Nanobody variants against a Bifidobacterium helix-turn-helix transcriptional regulator

Target, a helix-turn-helix transcriptional regulator from Bifidobacterium (possibly one domain of it): MKTKLAELRRRTGMSQNELSHATGIRQSRISEFETGRIPTANMTLKTAVCLAKALNAHAEDLLD

Starting nanobody, numbered sequentially along the chain: QLQLVESGGGLVQPGGSLRLSCEASGFAKSTTNAGWYRQAPGKQRELVAFIFEELPSVYADSVKGRFTISRDNAKNTVYLQMNSLRPEDTAIYYCAALFRIGGRTNLYWGKGTPVTVSS

Predicted starting complex, target first:
Amino acid sequence: MKTKLAELRRRTGMSQNELSHATGIRQSRISEFETGRIPTANMTLKTAVCLAKALNAHAEDLLD
Amino acid sequence: QLQLVESGGGLVQPGGSLRLSCEASGFAKSTTNAGWYRQAPGKQRELVAFIFEELPSVYADSVKGRFTISRDNAKNTVYLQMNSLRPEDTAIYYCAALFRIGGRTNLYWGKGTPVTVSS
Repeated sequence: MKTKLAELRRRTGMSQNELSHATGIRQSRISEFETGRIPTANMTLKTAVCLAKALNAHAEDLLD
Repeated sequence: QLQLVESGGGLVQPGGSLRLSCEASGFAKSTTNAGWYRQAPGKQRELVAFIFEELPSVYADSVKGRFTISRDNAKNTVYLQMNSLRPEDTAIYYCAALFRIGGRTNLYWGKGTPVTVSS
């Protein structure tokens, strides 16, 4: 499954663990969003904004 | 033209220090999310340190406490202060920065500056 989050993280060169460190979001949660195990639509606004800041993107860029 | 130019690399003895600089040119705004990566011979390129506008900087475990990333937005420059250098820090160090162009964010790379830590 290729989510927008996974694609964007790979473009930044950050591992899931590095993104986790920058954002404070658990690596397992990032993995669940990236694989589609948890839909991006279930992401809290705070989580989406925080990930987008780390990835130099807008929160809506994470929607699949 | 968008360009990242590294400087400050060189040969240094173990325990020594170097300060790398990465200047962005051709950009209208400050480079706010940027970092340093390194690649040793025969190894994959790895993240060393990354600085964000509004989030804590991140560091590879192997450099924590020894390296410090910083930036000077007025000069469009990102720095890596490398202290207590070890032979295993020997690598080509690359500056990289995130830019959002046309609704897409990509990582843009400099050409690299070699660092050798050796007696």

All structures and effects on binding here are computational predictions, not measurements.

1. The Glu53 to Ala variant is built from the starting binder, which serves as the first reference, and is predicted to bind neither more strongly nor more weakly. Binder position 53 lies in CDR2, but neither glutamate nor alanine keeps a steady contact with the target there. Removing the charge and most of the side chain therefore seems to take nothing from the interface. Glu53 stays.

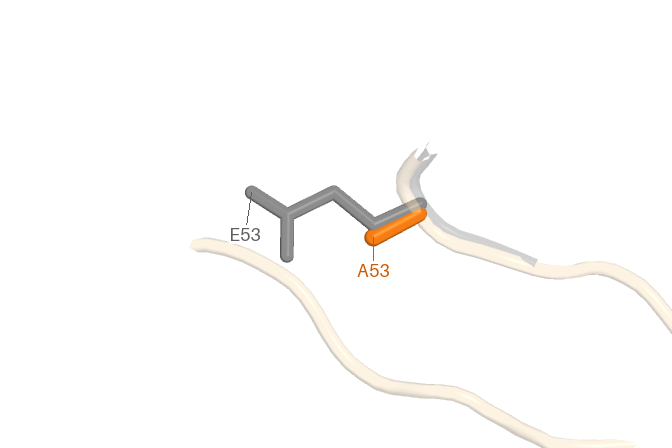
Binder Glu53 to Ala, with the old side chain gray and the new one orange; target residues, blue in close-ups, are too distant to be drawn here. These views use one predicted model apiece and draw its polar contacts as dashes; the discussion ignores those that don't recur across predictions.

2. Leu55 to Ile, placed in CDR2 of the reference, appears in the prediction to be unfavorable to binding. The binder's leucine rests against target Lys53 and Ala54, both in a helix, whereas the isoleucine variant cannot be placed on the target with confidence. The two side chains are equal in size and similarly nonpolar, so shape is the likely difference: isoleucine branches next to the backbone and may lie less easily against this helix. The reference is unchanged.

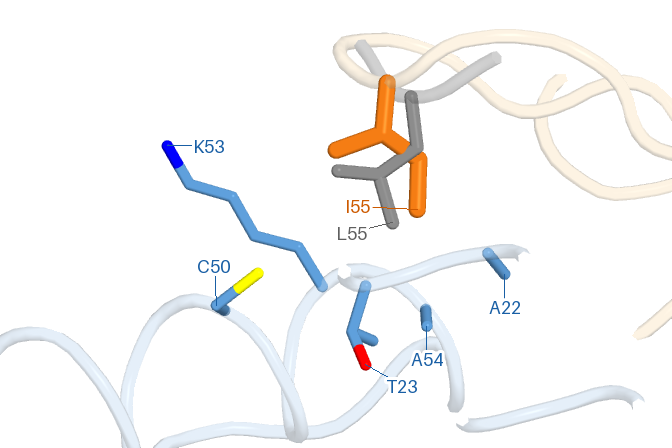
Binder Leu55 to Ile, shown with target Ala22, Thr23, Cys50, Lys53 and Ala54.

3. Phe52 to Tyr, within the binder's CDR2, is predicted to disfavor binding. Phe52 sits against a nonpolar patch formed by target Met14, Ala22 and Ala54. With tyrosine, no reliable bound arrangement emerges, so there are no new contacts to compare. A reasonable inference is that the added hydroxyl crowds the patch, or gives up its water without finding a hydrogen-bond partner among these side chains. Phe52 is kept.

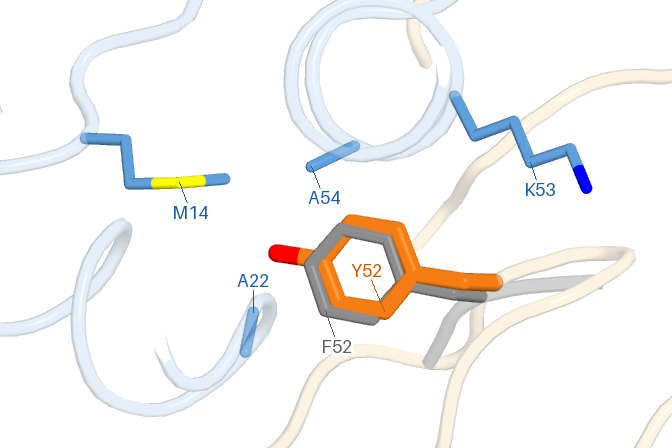
Binder Phe52 to Tyr, shown with target Met14, Ala22, Lys53 and Ala54.

4. Should Thr105 to Ser be adopted in CDR3, the target is expected to be held about equally tightly. The binder's threonine lies against target Asn56 and hydrogen-bonds to its backbone. Serine keeps the contact with Asn56 and bonds instead to the backbone of target Leu55. Both residues offer a small hydroxyl to the same stretch of main chain, which may be why the lost methyl group matters little. The reference retains Thr105.

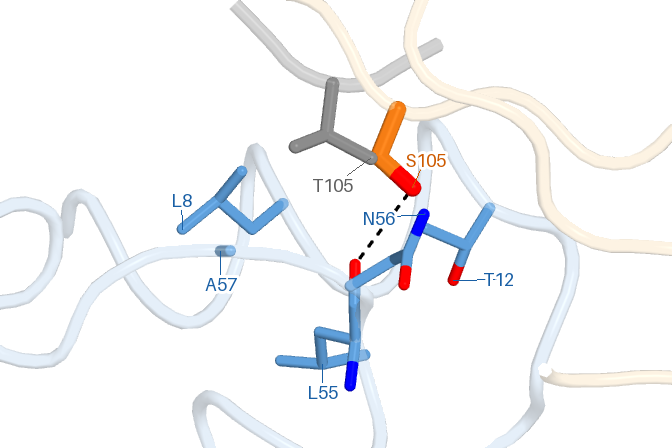
Binder Thr105 to Ser, shown with target Leu8, Thr12, Leu55, Asn56 and Ala57.

5. For Gly103 to Arg, in CDR3, the computed affinity shows no real departure from the reference. The binder's glycine only grazes target Asp61. Arginine forms a salt bridge with Asp61 and a hydrogen bond to the backbone of target Glu60, and elsewhere binder Asn33 gains a bond to the backbone of target Ala54. These additions do not explain the flat result. Possibly the cost of ordering and partly desolvating a long charged side chain cancels their benefit. Gly103 stays.

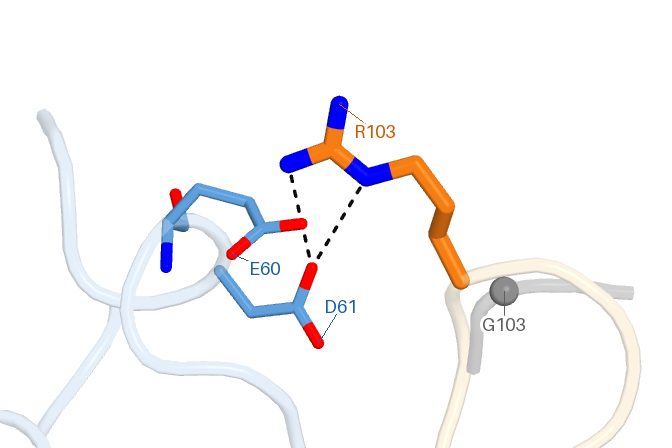
Binder Gly103 to Arg, shown with target Glu60 and Asp61.

6. The Arg104 to Glu variant gives a predicted gain in affinity. In the reference, this CDR3 arginine lies against target Arg11, bringing like charges close together. Glutamate also lies against Arg11, but forms a salt bridge with it. Relief of the repulsion is a likely source of the gain, and this variant alone cannot show whether the bridge adds anything further. Glu104 is carried forward in the new reference.

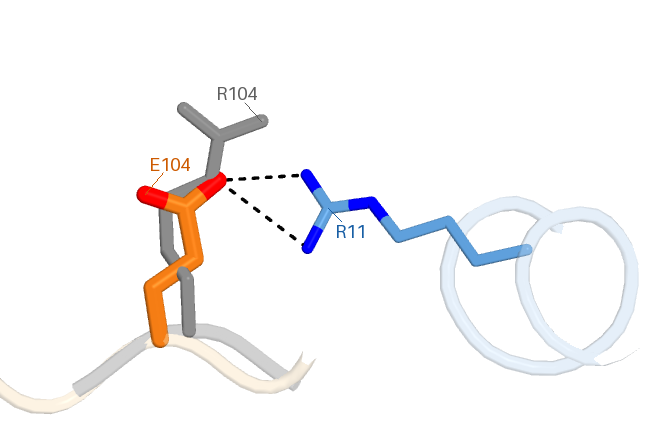
Binder Arg104 to Glu, shown with target Arg11.

7. The Leu55 to Phe variant is built from that reference and is predicted to be much the stronger binder. Leucine at this CDR2 position reaches target Lys53 and Ala54. Phenylalanine keeps both and extends to target Ala22, Thr23 and Cys50, spanning helical segments that are far apart in sequence. The broad, flat ring probably covers nonpolar surface that leucine leaves open. In the binder's framework, Tyr37 now presses against target Thr12 and Leu47 against target Gly13, while binder Val58 in CDR2 loses touch with target His21. Phe55 joins Glu104 in the reference.

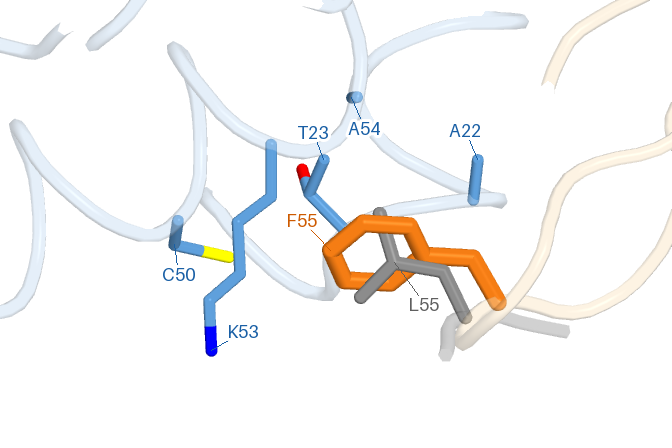
Binder Leu55 to Phe, shown with target Ala22, Thr23, Cys50, Lys53 and Ala54.

8. Lys29 to Val and Ala34 to Met, placed together in CDR1 of the reference, are modelled as favorable to binding. Neither position has a lasting contact with the target before or after, so the contacts do not account for the improvement. An indirect effect on the shape or support of the binder's loops is possible, and neither substitution can be credited separately. Val29 and Met34 are both carried forward, alongside Phe55 and Glu104.

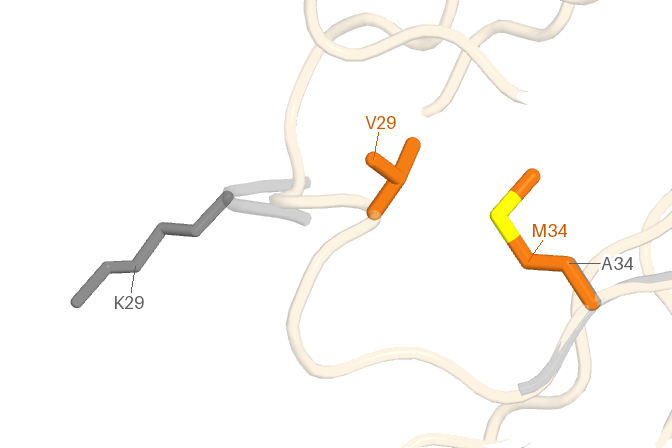
Binder Lys29 to Val and Ala34 to Met, with the old binder laid onto the new pose and no target residue near enough to be drawn.

9. Phe52 to Leu, within the binder's CDR2, is predicted to disfavor binding. Phenylalanine touches target Met14, Ala22 and Ala54, but leucine retains only Ala54. The replacement is still hydrophobic, so the loss points to reach and shape: leucine appears too small to span the patch. Together with the tyrosine in variant 3, this suggests a site suited to a full aromatic ring with no polar tip. Phe52 remains.

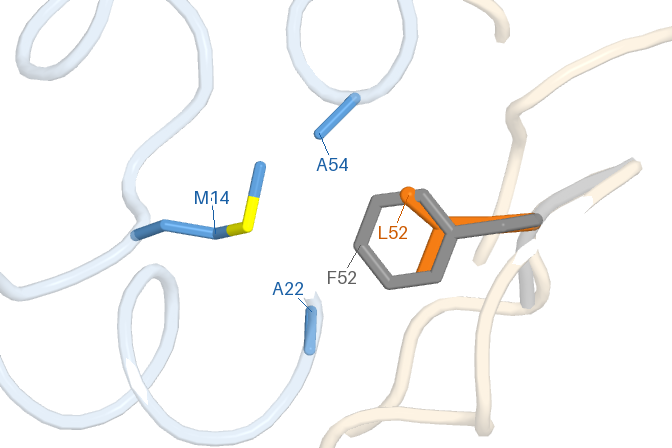
Binder Phe52 to Leu, shown with target Met14, Ala22 and Ala54.

10. Should Phe99 to Arg be adopted in CDR3, the binder is expected to hold the target about as tightly as before. Both side chains make only glancing contact with target Asn56. Exchanging an aromatic ring for a positive charge is a large chemical change, and its lack of effect suggests that this side chain takes little part in the interface. The reference keeps Phe99.

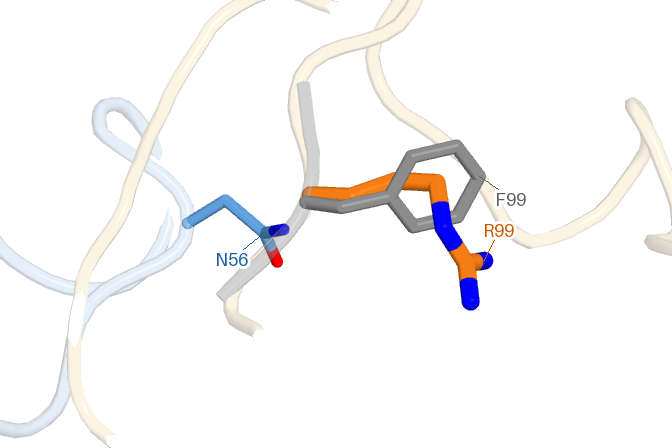
Binder Phe99 to Arg, shown with target Asn56.

11. For Ala28 to Thr combined with Phe99 to Met, the computed affinity stays about level with the reference. Binder position 28, in CDR1, has no persistent target contact with either residue. In CDR3, methionine brushes target Asn56 just as phenylalanine does. The result fits the view that both positions are peripheral to binding, and neither substitution is carried forward.

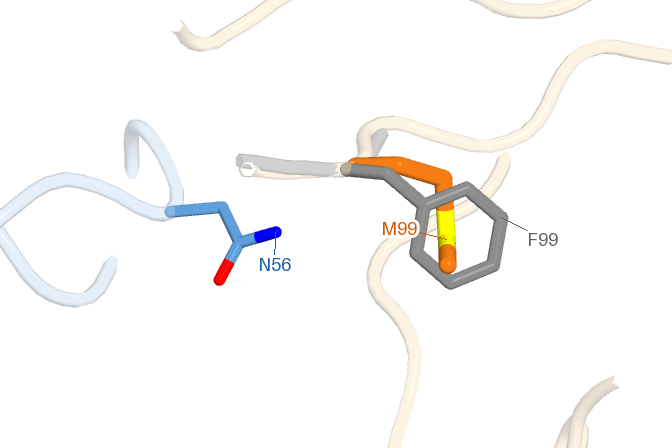
Binder Phe99 to Met, shown with target Asn56.

12. The variant carrying Phe55 to Glu and Leu98 to Tyr gives a large predicted loss of affinity. In the reference, binder Phe55 covers target Ala22, Thr23, Cys50, Lys53 and Ala54. Binder Leu98, in CDR3, nestles against target Thr12, Leu55 and Asn56, and its backbone hydrogen-bonds to Asn56. The variant has no dependable placement on the target. Glutamate may put a charge on a largely nonpolar surface, and tyrosine may be too bulky for the leucine's space, but their shares of the loss cannot be separated. Both are set aside.

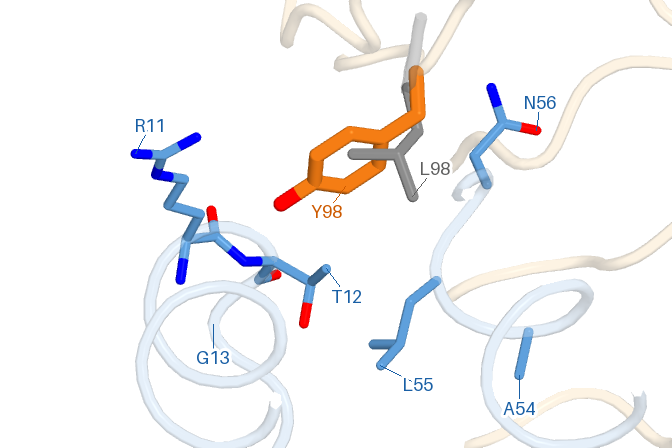
Binder Leu98 to Tyr, with the variant laid onto the earlier design's pose, shown with target Arg11, Thr12, Gly13, Ala54, Leu55 and Asn56.

13. The Glu104 to Asp variant is built from the reference and is predicted to be neither the stronger nor the weaker binder. The CDR3 glutamate forms a salt bridge with target Arg11, whereas the shorter aspartate scarcely reaches that residue. Since the bridge can go at no evident cost, the gain in variant 6 probably owes more to replacing the positive charge near Arg11 than to a precise ion pair. Glu104 stays.

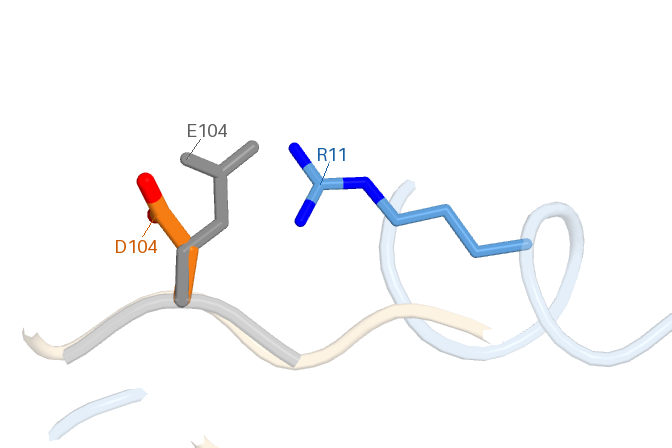
Binder Glu104 to Asp, shown with target Arg11.

14. Phe55 to Ile, placed in CDR2 of the reference, appears in the prediction to be unfavorable to binding. Isoleucine still meets target Ala22, Lys53 and Ala54, but no longer reaches Thr23 or Cys50. Other contacts go too: binder Asn33 loses its hydrogen bond to the backbone of target Ala54, binder Glu54 its salt bridge with target Lys53, and binder Val58 its contact with target Glu18. The ring may thus both fill its own site and help seat the surrounding residues. Phe55 is kept.

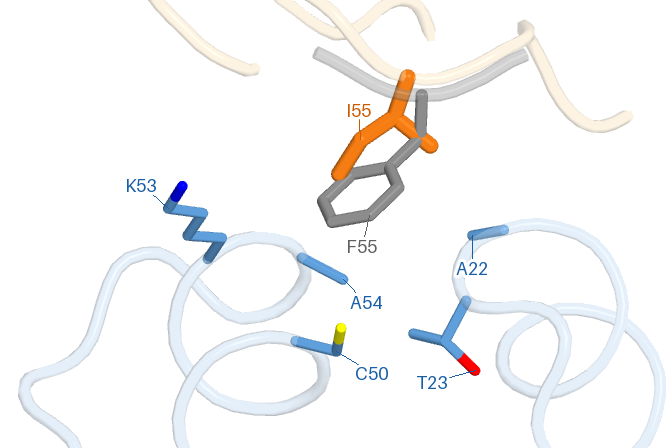
Binder Phe55 to Ile, shown with target Ala22, Thr23, Cys50, Lys53 and Ala54.

15. Phe50 to Tyr together with Phe52 to Leu, both within the binder's CDR2, is predicted to disfavor binding strongly. Tyr50 lies against target Met14 as Phe50 does, while Leu52 again keeps target Ala54 and gives up Met14 and Ala22. The decline is larger than with Leu52 alone in variant 9, which suggests an added cost from Tyr50, at least in this pairing. Its unchanged contact does not explain that cost, although a hydroxyl could be poorly accommodated beside a nonpolar patch. Both phenylalanines remain.

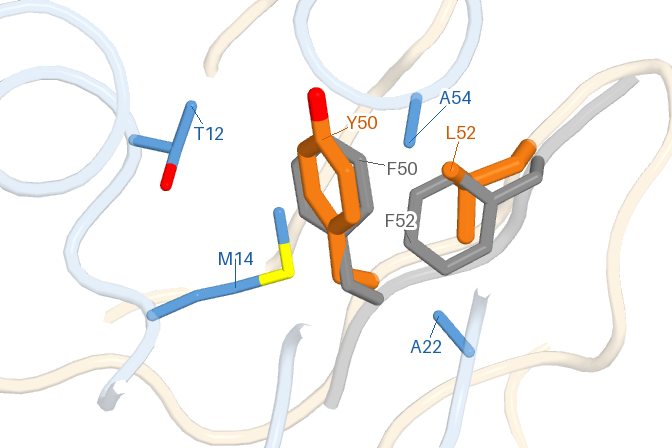
Binder Phe50 to Tyr and Phe52 to Leu, shown with target Thr12, Met14, Ala22 and Ala54.

16. Should Asn33 to Asp and Leu98 to Phe be adopted together, the target is expected to be held far more weakly. Binder Asn33, in CDR1, hydrogen-bonds to the backbone of target Lys53 and Ala54, and binder Leu98 fits against target Thr12, Leu55 and Asn56. How the variant would sit on the target is uncertain. Aspartate lacks the amide group with which asparagine can donate bonds to backbone carbonyls, and phenylalanine is larger and more rigid than leucine. Either change, or both, could be responsible, and neither is kept.

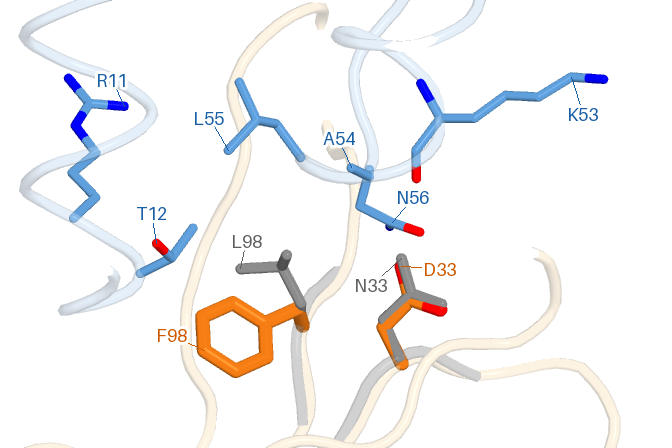
Binder Asn33 to Asp and Leu98 to Phe, with the variant laid onto the earlier design's pose, shown with target Arg11, Thr12, Lys53, Ala54, Leu55 and Asn56.

17. For Asn33 to Val combined with Glu54 to Trp, the computed affinity shows a steep decline from the reference. Valine's side chain cannot form the hydrogen bonds that binder Asn33 makes to the target backbone, and it only skims target Lys53, Ala54 and Asn56. In CDR2, binder Glu54 lies along target Lys53 and forms a salt bridge with it, whereas tryptophan finds no steady partner. A new contact between binder Phe50 and target Thr12 does not compensate. The lost polar contacts around Lys53 are a plausible cause, though neither substitution is tested alone. The reference is unchanged.

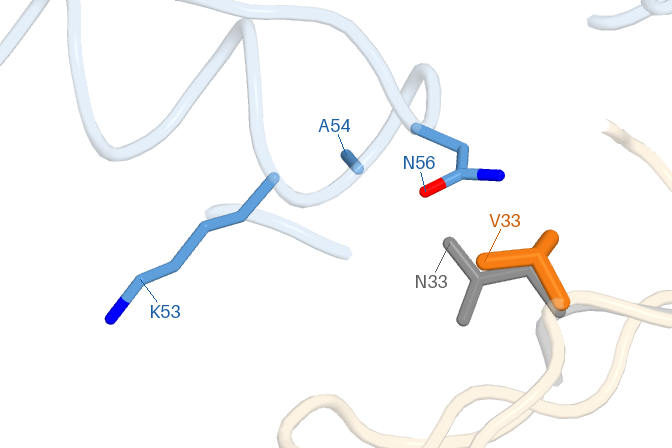
Binder Asn33 to Val, shown with target Lys53, Ala54 and Asn56.

The best design in the series is variant 8, which carries Lys29 to Val, Ala34 to Met, Leu55 to Phe and Arg104 to Glu. It is predicted to bind far better than the starting nanobody, and its interface is modelled with confidence.

Final sequence: QLQLVESGGGLVQPGGSLRLSCEASGFAVSTTNMGWYRQAPGKQRELVAFIFEEFPSVYADSVKGRFTISRDNAKNTVYLQMNSLRPEDTAIYYCAALFRIGGETNLYWGKGTPVTVSS

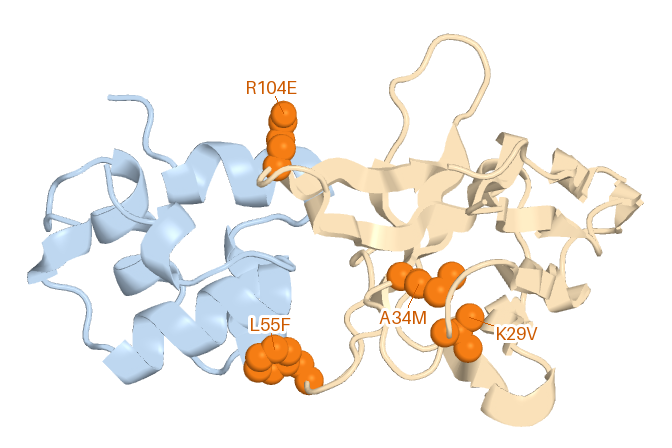
The whole final complex, with the target pale blue, the binder pale orange and the side chains that differ from the start as orange spheres.

Against this target, the predictions favor a binder whose CDR2 presents a cluster of nonpolar aromatic rings. Binder Phe55 covers target Ala22, Thr23, Cys50, Lys53 and Ala54, and does better than leucine or isoleucine. Binder Phe52 spans target Met14, Ala22 and Ala54, and does better than either the smaller leucine or the more polar tyrosine. Binder Phe50 adds to the cover of Met14, and seems preferable to tyrosine in the one pairing tried.

Around these rings, the favored design uses binder Asn33 to hydrogen-bond to the backbone of target Lys53 and Ala54, binder Glu54 to pair with target Lys53, and binder Leu98 to fit against target Thr12, Leu55 and Asn56. An amide, an acid and a medium aliphatic side chain are the safer choices at these respective positions, although the evidence comes only from paired substitutions. Near target Arg11, the predictions favor an acidic residue at binder position 104, with glutamate and aspartate serving about equally. At binder position 105, either threonine or serine supplies a hydroxyl to the target backbone. Binder Tyr37 and Leu107 at target Thr12, and binder Arg100 at target His58 and Asp61, also belong to the modelled interface, as do binder Leu47 and Val58, but none of these is varied.

The predictions argue against shrinking the rings at binder positions 52 and 55, adding polar groups to the aromatic cluster, or setting a positive charge beside target Arg11. They also suggest caution with an aromatic residue at binder position 98. The substitutions tried at binder positions 28, 53, 99 and 103 bring no predicted benefit, even where they add contacts, while Val29 and Met34 are favored as a pair despite making no steady contact with the target.